# Designing a minibinder against a bacterial thiamine-binding protein domain-containing protein

The binder covers an exposed strand edge and the neighbouring helices of a bacterial thiamine-binding protein domain-containing protein. This surface offers backbone hydrogen bonds along the strand and a hydrophobic patch bordered by charged side chains.

Target sequence: MKVHEFTLILTADPNEEEADRLYSIIDDGTIATIGGVPQIHFHREASSLEEAIGSALENVKIAGFDAIRVEIEPQLLVHKTQAFQTEQPL

Starting binder, 75 residues: LKMTIEISPKDGPAIVESKDKNKPLTLVIYGSPEFLKELLEEENLKYVIEFAKRIFARYSGNPNAEVEVEKVKLN

Here is the predicted structure of the unmutated complex.
């Protein structure tokens, strides 16, 4: 499995109690509001980028939040589409 | 200098049914102009589209969502 890096943009800015609840569900993300934009930056170990993002979206919903954007900056690879494939390349 | 590709469901349900927002989840891909231009080529773009469809289907519950590839922005 690999560590995947991505950001979820939330529809609402969590207060202190809500942030504590998010952290109780998510142990691989950092909650921040940057330029007025509430977001969570993840470093998630998963079999694929799809699983990492999909599970993170579910975690955020369980915590009572919704995401409006998923932001990724794929790393340079020999085959630039590897990040979007469903199976691990190795 | 970075550019972006935004991908969203074509006619899917809103990802959030908040009071005044009815917008779908958007997948945003950042990269250099060269990287994104290459990614937009048909042979590469098909993987990105299928990836986005799976993410949107999982999140929204709409298994047949078509997607749109929207606007590239310069930062």
């Amino acid at each position: 499995m690999k560590v995947h890096e991505f950001t979820l943009i939330l529809t609402a800015d969590p207060n202190e109690e809500e942030a504590d609840r998010l952290y109780s569900i998510i142990d691989d993300g950092t909650i921040a509001t940057i330029g007025g934009v509430p977001q969570i930056h993840f470093h998630r170990e998963a079999s694929s980028l799809e699983e990492a993002i999909g599970s993170a979206l579910e975690n955020v919903k369980i915590a009572g939040f919704d995401a409006i954007r998923v932001e990724i900056e794929p790393q340079l690879l020999v085959h630039k589409t590897q990040a979007f494939q469903t199976e691990q390349p190795l | 200098l970075k550019m972006t590709i935004e991908i969203s469901p074509k006619d899917g349900p809103a990802i959030v049914e908040s009071k005044d927002k009815n917008k779908p989840l958007t997948l945003v891909i950042y990269g250099s102009p060269e990287f994104l231009k290459e990614l937009l080529e048909e042979e590469n773009l098909k993987y990105v589209i299928e990836f986005a469809k799976r993410i949107f289907a999982r999140y929204s519950g709409n298994p047949n969502a078509e997607v749109e590839v929207e606007k590239v922005k310069l930062n």

The binder's third strand pairs with the target strand running from Ile68 to Ile72. Its first helix meets target Pro74 and Lys80, and its second lies along the target helix that includes Leu49 through Lys61. All structures and changes in binding described here are computed, not measured. Each trial alters the baseline, the best design so far, and its substitutions are carried forward only where stated.

1. Changing tyrosine 59 to phenylalanine, in the second helix, leaves predicted binding essentially unchanged. The ring still rests against target Leu57, but the hydrogen bond to the backbone of target Ala67 and the contacts with target Lys61 disappear. The hydroxyl therefore seems dispensable. The baseline keeps tyrosine.

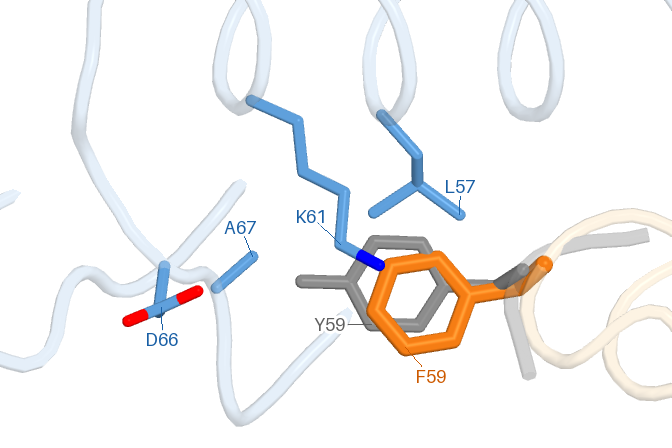
Tyrosine 59 (gray) to phenylalanine (orange), with target Leu57, Lys61 and Ala67 in blue. The close-ups each come from a single predicted structure, whose polar contacts are dashed; the description keeps to bonds found in a majority of the models.

2. Valine 28 to isoleucine, with serine 32 to threonine, is predicted to be harmless but brings no gain. Ile28 preserves the strand pairing and reaches target Arg69, while Thr32, in a loop, forms a backbone hydrogen bond with target Gln75. Binder Glu6 loses its salt bridge to target Arg69.

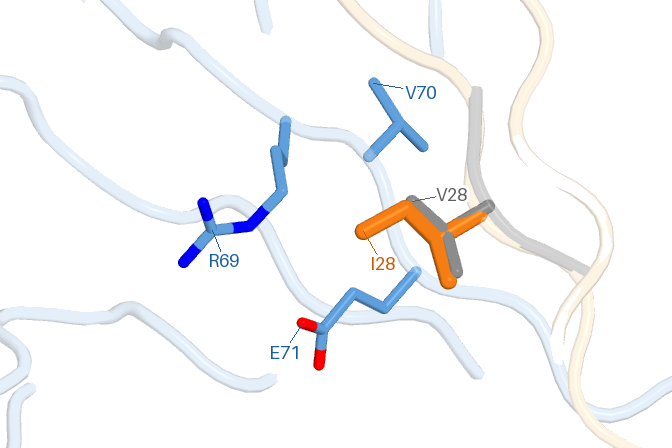
Valine 28 to isoleucine, beside target Arg69, Val70 and Glu71.

3. Asparagine 44 to isoleucine, with arginine 58 to valine, ranks far lower. In the baseline's second helix, Asn44 touches target Thr81 and Arg58 forms salt bridges with target Glu51 and Glu58. The variant cannot be placed reliably on the target. Removing the charge is a plausible cause, although the two substitutions are not separated.

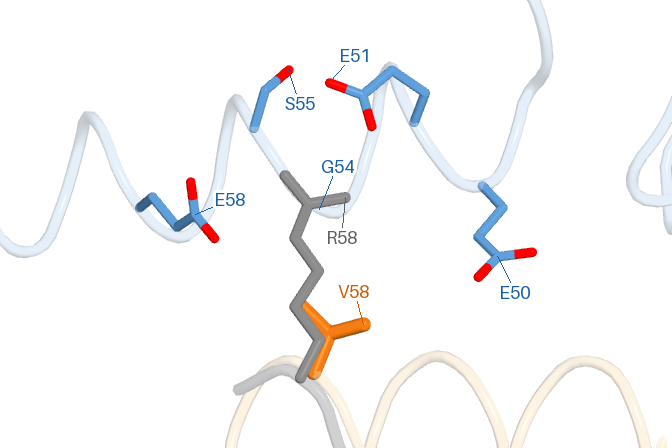
Arginine 58 to valine, superimposed near target Glu51, Gly54 and Glu58.

4. Glutamate 6 to aspartate, in the first strand, improves predicted binding. The shorter side chain gives up its salt bridge to target Arg69 and has no lasting partner. Elsewhere, binder Pro24 meets target Ile68, binder Val28 meets target Arg69, and binder Lys23 approaches the similarly charged target Lys61. Binder Lys2 loses its salt bridge to target Glu73, and binder Leu27 and Ile29 leave target Ile72. These mixed changes do not clearly explain the gain. Asp6 enters the baseline.

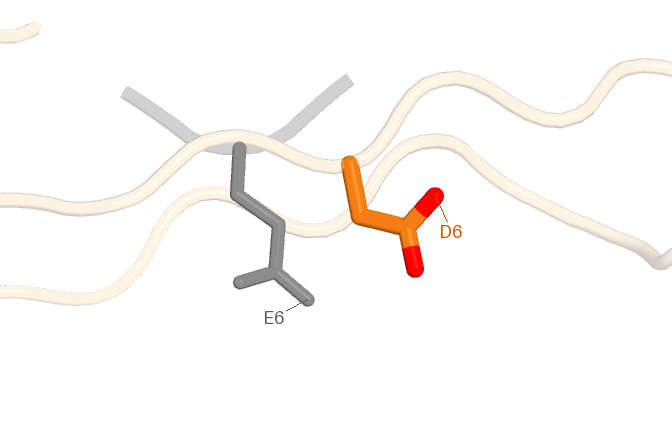
Glutamate 6 to aspartate, superimposed, with no target residue near enough to draw.

5. Proline 13 to threonine, lysine 23 to arginine and valine 28 to glutamate together rank about level with the baseline. Thr13, in a loop, makes no stable target contact. Arg23, in another loop, forms a salt bridge with target Asp66, and Glu28 forms one with target Arg69. Each also lies near a like charge, target Lys61 and Glu71 respectively, which may offset the attraction.

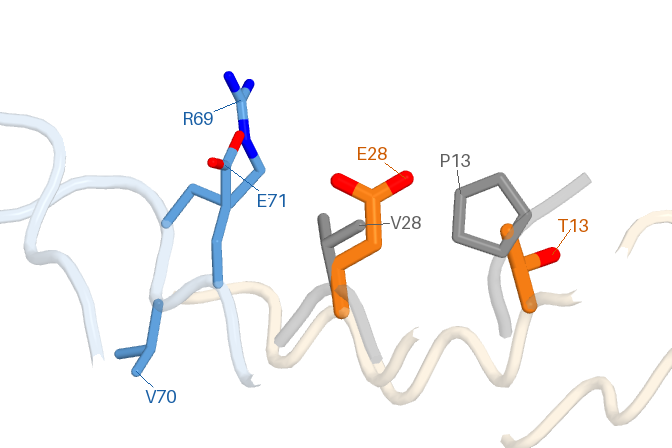
Valine 28 to glutamate and proline 13 to threonine, with target Arg69, Val70 and Glu71.

6. Phenylalanine 35 to tyrosine, with phenylalanine 51 to lysine, is predicted to be very harmful. In the baseline, Phe35 of the first helix touches target Pro74 and Lys80, while Phe51 of the second sits among target Leu49, Glu50, Ile72 and Phe84. No dependable arrangement emerges for the variant. Putting a charge into the largely hydrophobic site around position 51 is a likely cost.

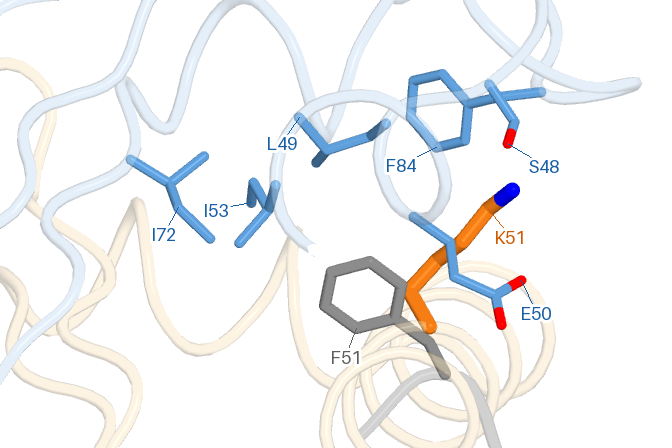
Phenylalanine 51 to lysine, among target Leu49, Glu50, Ile72 and Phe84.

7. Phenylalanine 51 to leucine, alone, greatly reduces predicted binding. Leucine still touches target Leu49 and Glu50 but no longer reaches Ile72 or Phe84. Binder Ile29, Phe35 and Asn44 also lose contacts, and a new hydrogen bond from binder Tyr30 to target Glu71 does not compensate. Hydrophobicity alone appears insufficient at a site that suits the size and shape of an aromatic ring.

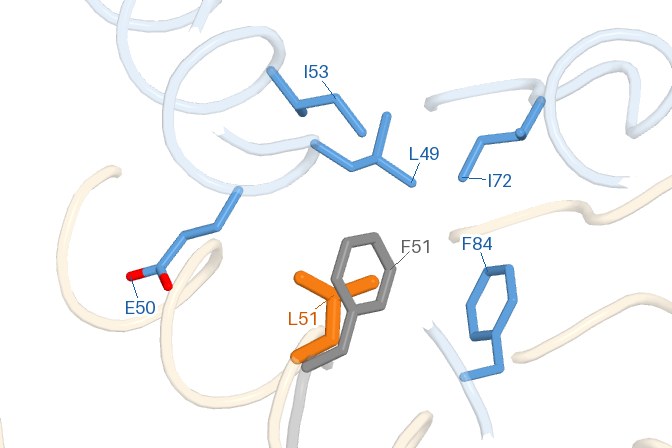
Phenylalanine 51 to leucine, among target Leu49, Glu50, Ile72 and Phe84.

8. With valine 28 to methionine and arginine 58 to tyrosine, predicted affinity is much lower. Position 28 loses its backbone hydrogen bonds to target Val70 and Ile72. Tyr58 still covers target Gly54 but cannot replace the salt bridges to target Glu51 and Glu58. Either loss could matter, though the parallel with trial 3 points toward Arg58.

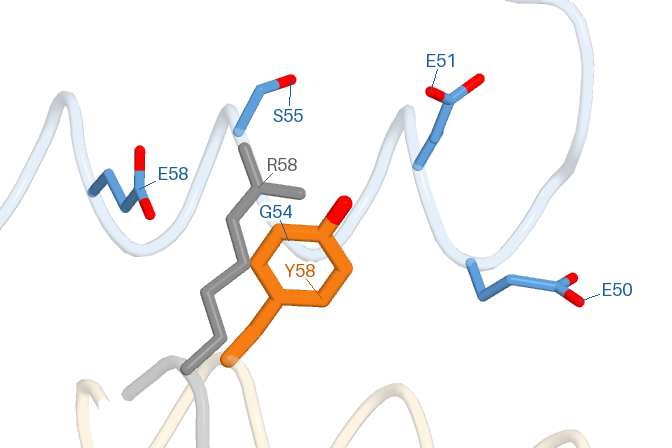
Arginine 58 to tyrosine, facing target Glu51, Gly54 and Glu58.

9. Phenylalanine 35 to tyrosine, now alone, ranks lower. The ring keeps its contacts with target Pro74 and Lys80 and adds a hydrogen bond to the Lys80 backbone. Binder Ile29 and Tyr59 gain contacts, but binder Pro24 leaves target Ile68 and binder Phe51 leaves target Ile72. The added bond may come at the expense of fit elsewhere.

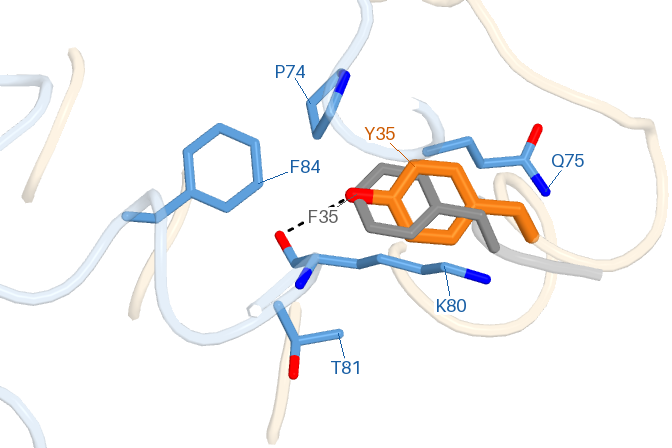
Phenylalanine 35 to tyrosine, near target Pro74, Lys80 and Phe84.

10. Combining lysine 23 to arginine, valine 28 to glutamate and tyrosine 59 to phenylalanine is predicted to be helpful. Arg23 and Glu28 again form salt bridges with target Asp66 and Arg69, and binder Thr26 now touches that arginine too. Phe59 stays against target Leu57 without the hydrogen bond to target Ala67. These substitutions made little difference in trials 1 and 5, so the benefit seems to depend on their combination or background. All three enter the baseline.

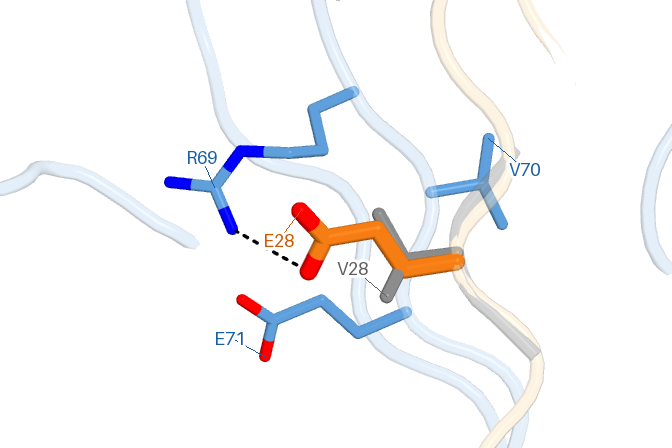
Valine 28 to glutamate, beside target Arg69, Val70 and Glu71.

11. Isoleucine 29 to valine, in the third strand, is predicted to be harmless. Both side chains touch target Phe84, suggesting that isoleucine's extra carbon contributes little. With nothing gained, the baseline keeps isoleucine.

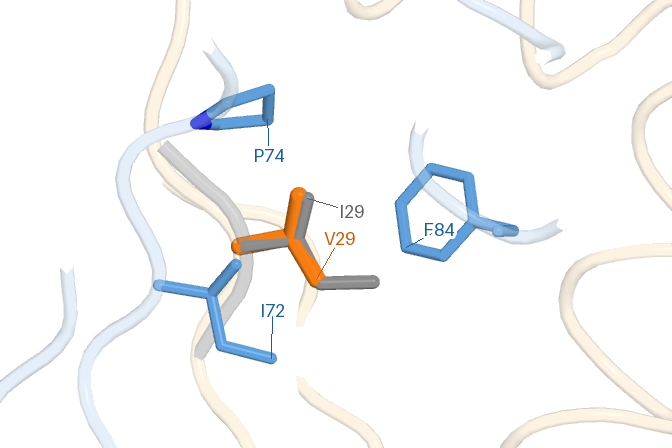
Isoleucine 29 to valine, near target Ile72, Pro74 and Phe84.

12. Leucine 25 to phenylalanine, with phenylalanine 59 to tryptophan, lowers predicted affinity. In the third strand, Phe25 keeps leucine's contacts with target Ile68 through Val70 and adds target Leu57 and Ala67. Trp59 gains hydrogen bonds with target Lys61 and Ala67, while binder Arg23 stops resting against that lysine. Both enlarged side chains meet target Leu57, so crowding is possible, but the contacts do not establish a cause.

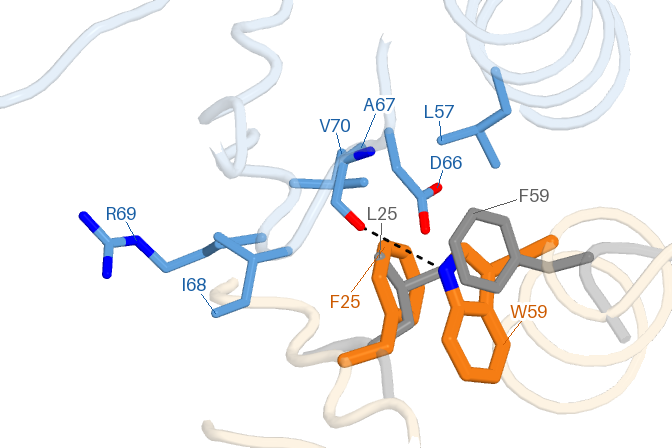
Leucine 25 to phenylalanine and phenylalanine 59 to tryptophan, around target Leu57, Ala67 and Val70.

13. Arginine 54 to lysine and phenylalanine 59 to arginine, both in the second helix, reduce predicted binding. Lys54 trades a salt bridge with target Glu50 for a hydrogen bond to target Thr86. Arg59 bonds to the backbone of target Ala67 but brings a charge beside the hydrophobic target Leu57. Either change could account for the decline.

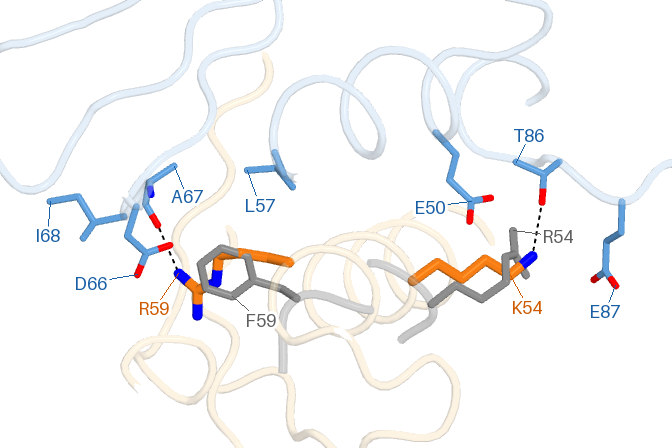
Arginine 54 to lysine and phenylalanine 59 to arginine, with target Glu50, Leu57, Ala67 and Thr86.

14. Threonine 4 to asparagine, with phenylalanine 35 to tyrosine, ranks higher. Position 4, in the first strand, has no persistent target contact before or after. Tyr35 keeps target Pro74 but loses target Lys80, and binder Thr26 no longer leans on target Arg69. The contacts do not explain the gain, and Tyr35 ranked lower in the background of trial 9, so neither substitution can take the credit alone. Both enter the baseline.

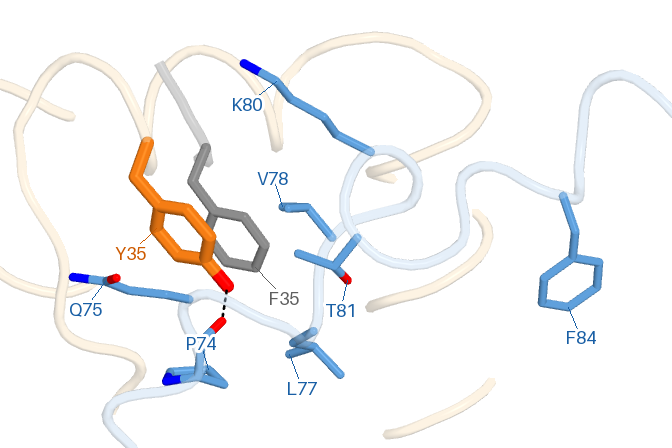
Phenylalanine 35 to tyrosine, with target Pro74, Val78 and Lys80.

15. Glutamate 28 to methionine, tyrosine 35 to phenylalanine and glutamate 43 to isoleucine leave predicted binding about unchanged. Met28 keeps the strand pairing, shedding both the salt bridge to target Arg69 and the like-charge approach to target Glu71. Phe35 adds contacts with target Lys80 and Phe84, while Ile43, in the second helix, has no stable partner. Tolerance of methionine here further implicates the loss of Arg58 in trial 8.

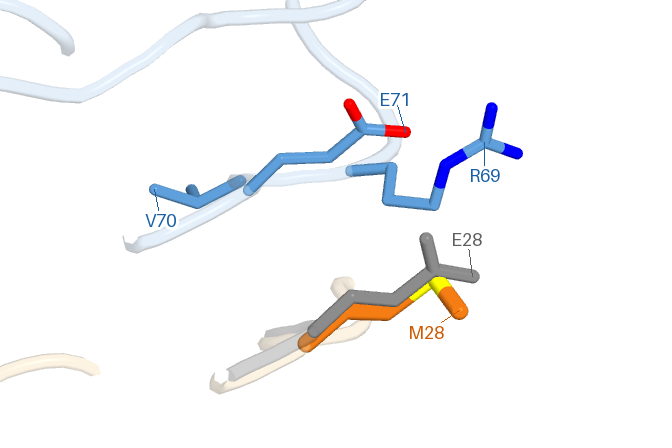
Glutamate 28 to methionine, beside target Arg69, Val70 and Glu71.

16. Arginine 23 to tryptophan, tyrosine 35 to leucine and glutamate 38 to tyrosine are together predicted to be very harmful. Trp23 loses the salt bridge to target Asp66. In the first helix, Leu35 meets target Val78 instead of Pro74, and Tyr38 exchanges a salt bridge with target Lys80 for contact with target Thr81. The binder shifts, perhaps because two widely separated charge pairs vanish at once.

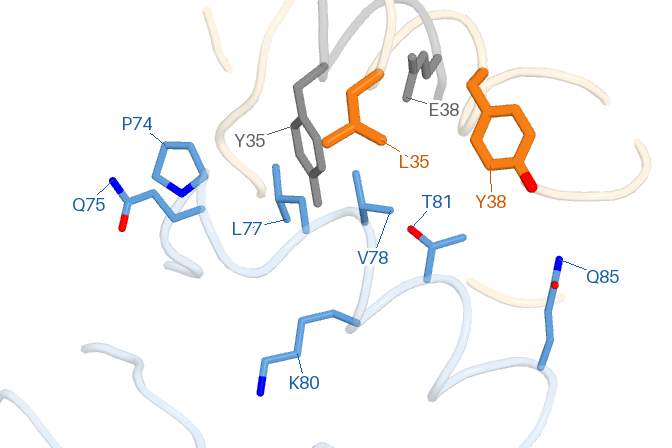
Tyrosine 35 to leucine and glutamate 38 to tyrosine, near target Pro74, Val78, Lys80 and Thr81.

17. Arginine 23 to alanine, tyrosine 30 to glutamate and tyrosine 35 to phenylalanine give much lower predicted affinity. Ala23 cannot reach target Asp66. Glu30 keeps its backbone bond to target Ile72, but replaces a ring lying across target Glu71 and Glu73 with a negative charge near the latter. Binder Glu28 also loses its salt bridge, and Phe35 touches target Lys80 instead of Pro74. Since Phe35 is tolerated in earlier designs, the other two substitutions are likelier causes.

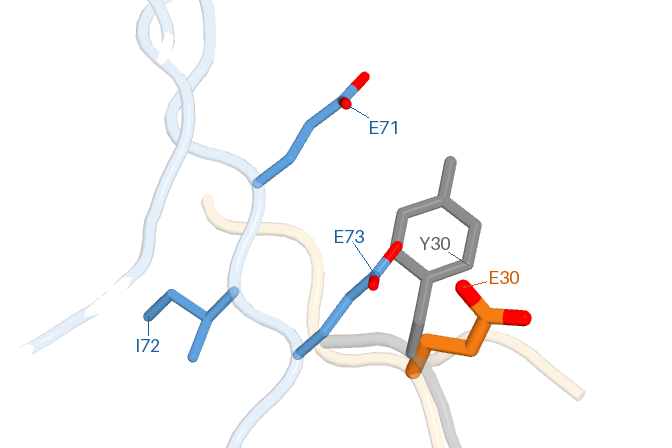
Tyrosine 30 to glutamate, facing target Glu71, Ile72 and Glu73.

18. Arginine 23 to asparagine, leucine 25 to glutamate and glutamate 38 to glutamine together rank far lower. The binder moves, and none of the three positions holds a lasting contact. The salt bridges to target Asp66 and Lys80 are gone, as is leucine's fit against target Ile68 through Val70. A carboxylate probably suits that site poorly, but its effect is not isolated.

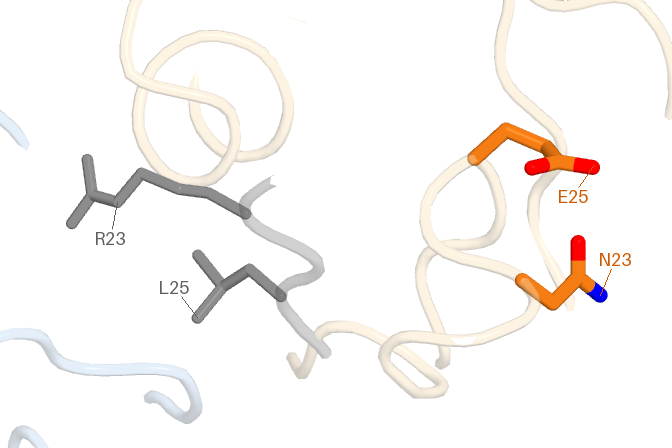
Leucine 25 to glutamate and arginine 23 to asparagine, superimposed, with no target residue near enough to draw.

The best design overall is the baseline set in trial 14. It carries Asn4, Asp6, Arg23, Glu28, Tyr35 and Phe59, ranks far higher than the starting binder, and has a confidently predicted interface.

Final sequence: LKMNIDISPKDGPAIVESKDKNRPLTLEIYGSPEYLKELLEEENLKYVIEFAKRIFARFSGNPNAEVEVEKVKLN

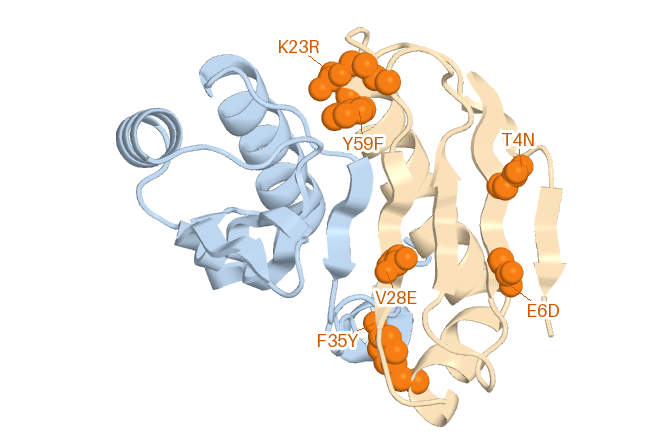
The final complex, with the target pale blue, the binder pale orange and the substituted side chains as orange spheres.

The predictions favor a binder that pairs with the target strand through the backbones of positions 26, 28 and 30, supported by Leu25 against target Val70 and Tyr30 across target Glu71 and Glu73. Position 28 accepts several side chains while that pairing survives. Binder position 51 prefers phenylalanine among target Leu49 and Ile72, with binder Ile55 covering target Ile53. Phenylalanine or tyrosine suits position 59 against target Leu57 and position 35 against target Pro74, the choice depending on the rest of the sequence.

Around this core, the predictions favor complementary charges: binder Arg23 with target Asp66, binder Glu38 with target Lys80, binder Arg54 with target Glu50, and binder Arg58 with target Glu51 and Glu58. They argue most directly against shrinking Phe51 to leucine. Less directly, because the substitutions come in combination, they argue against removing those charge pairs, placing charges at binder positions 25, 30, 51 or 59, and enlarging positions 25 and 59 together.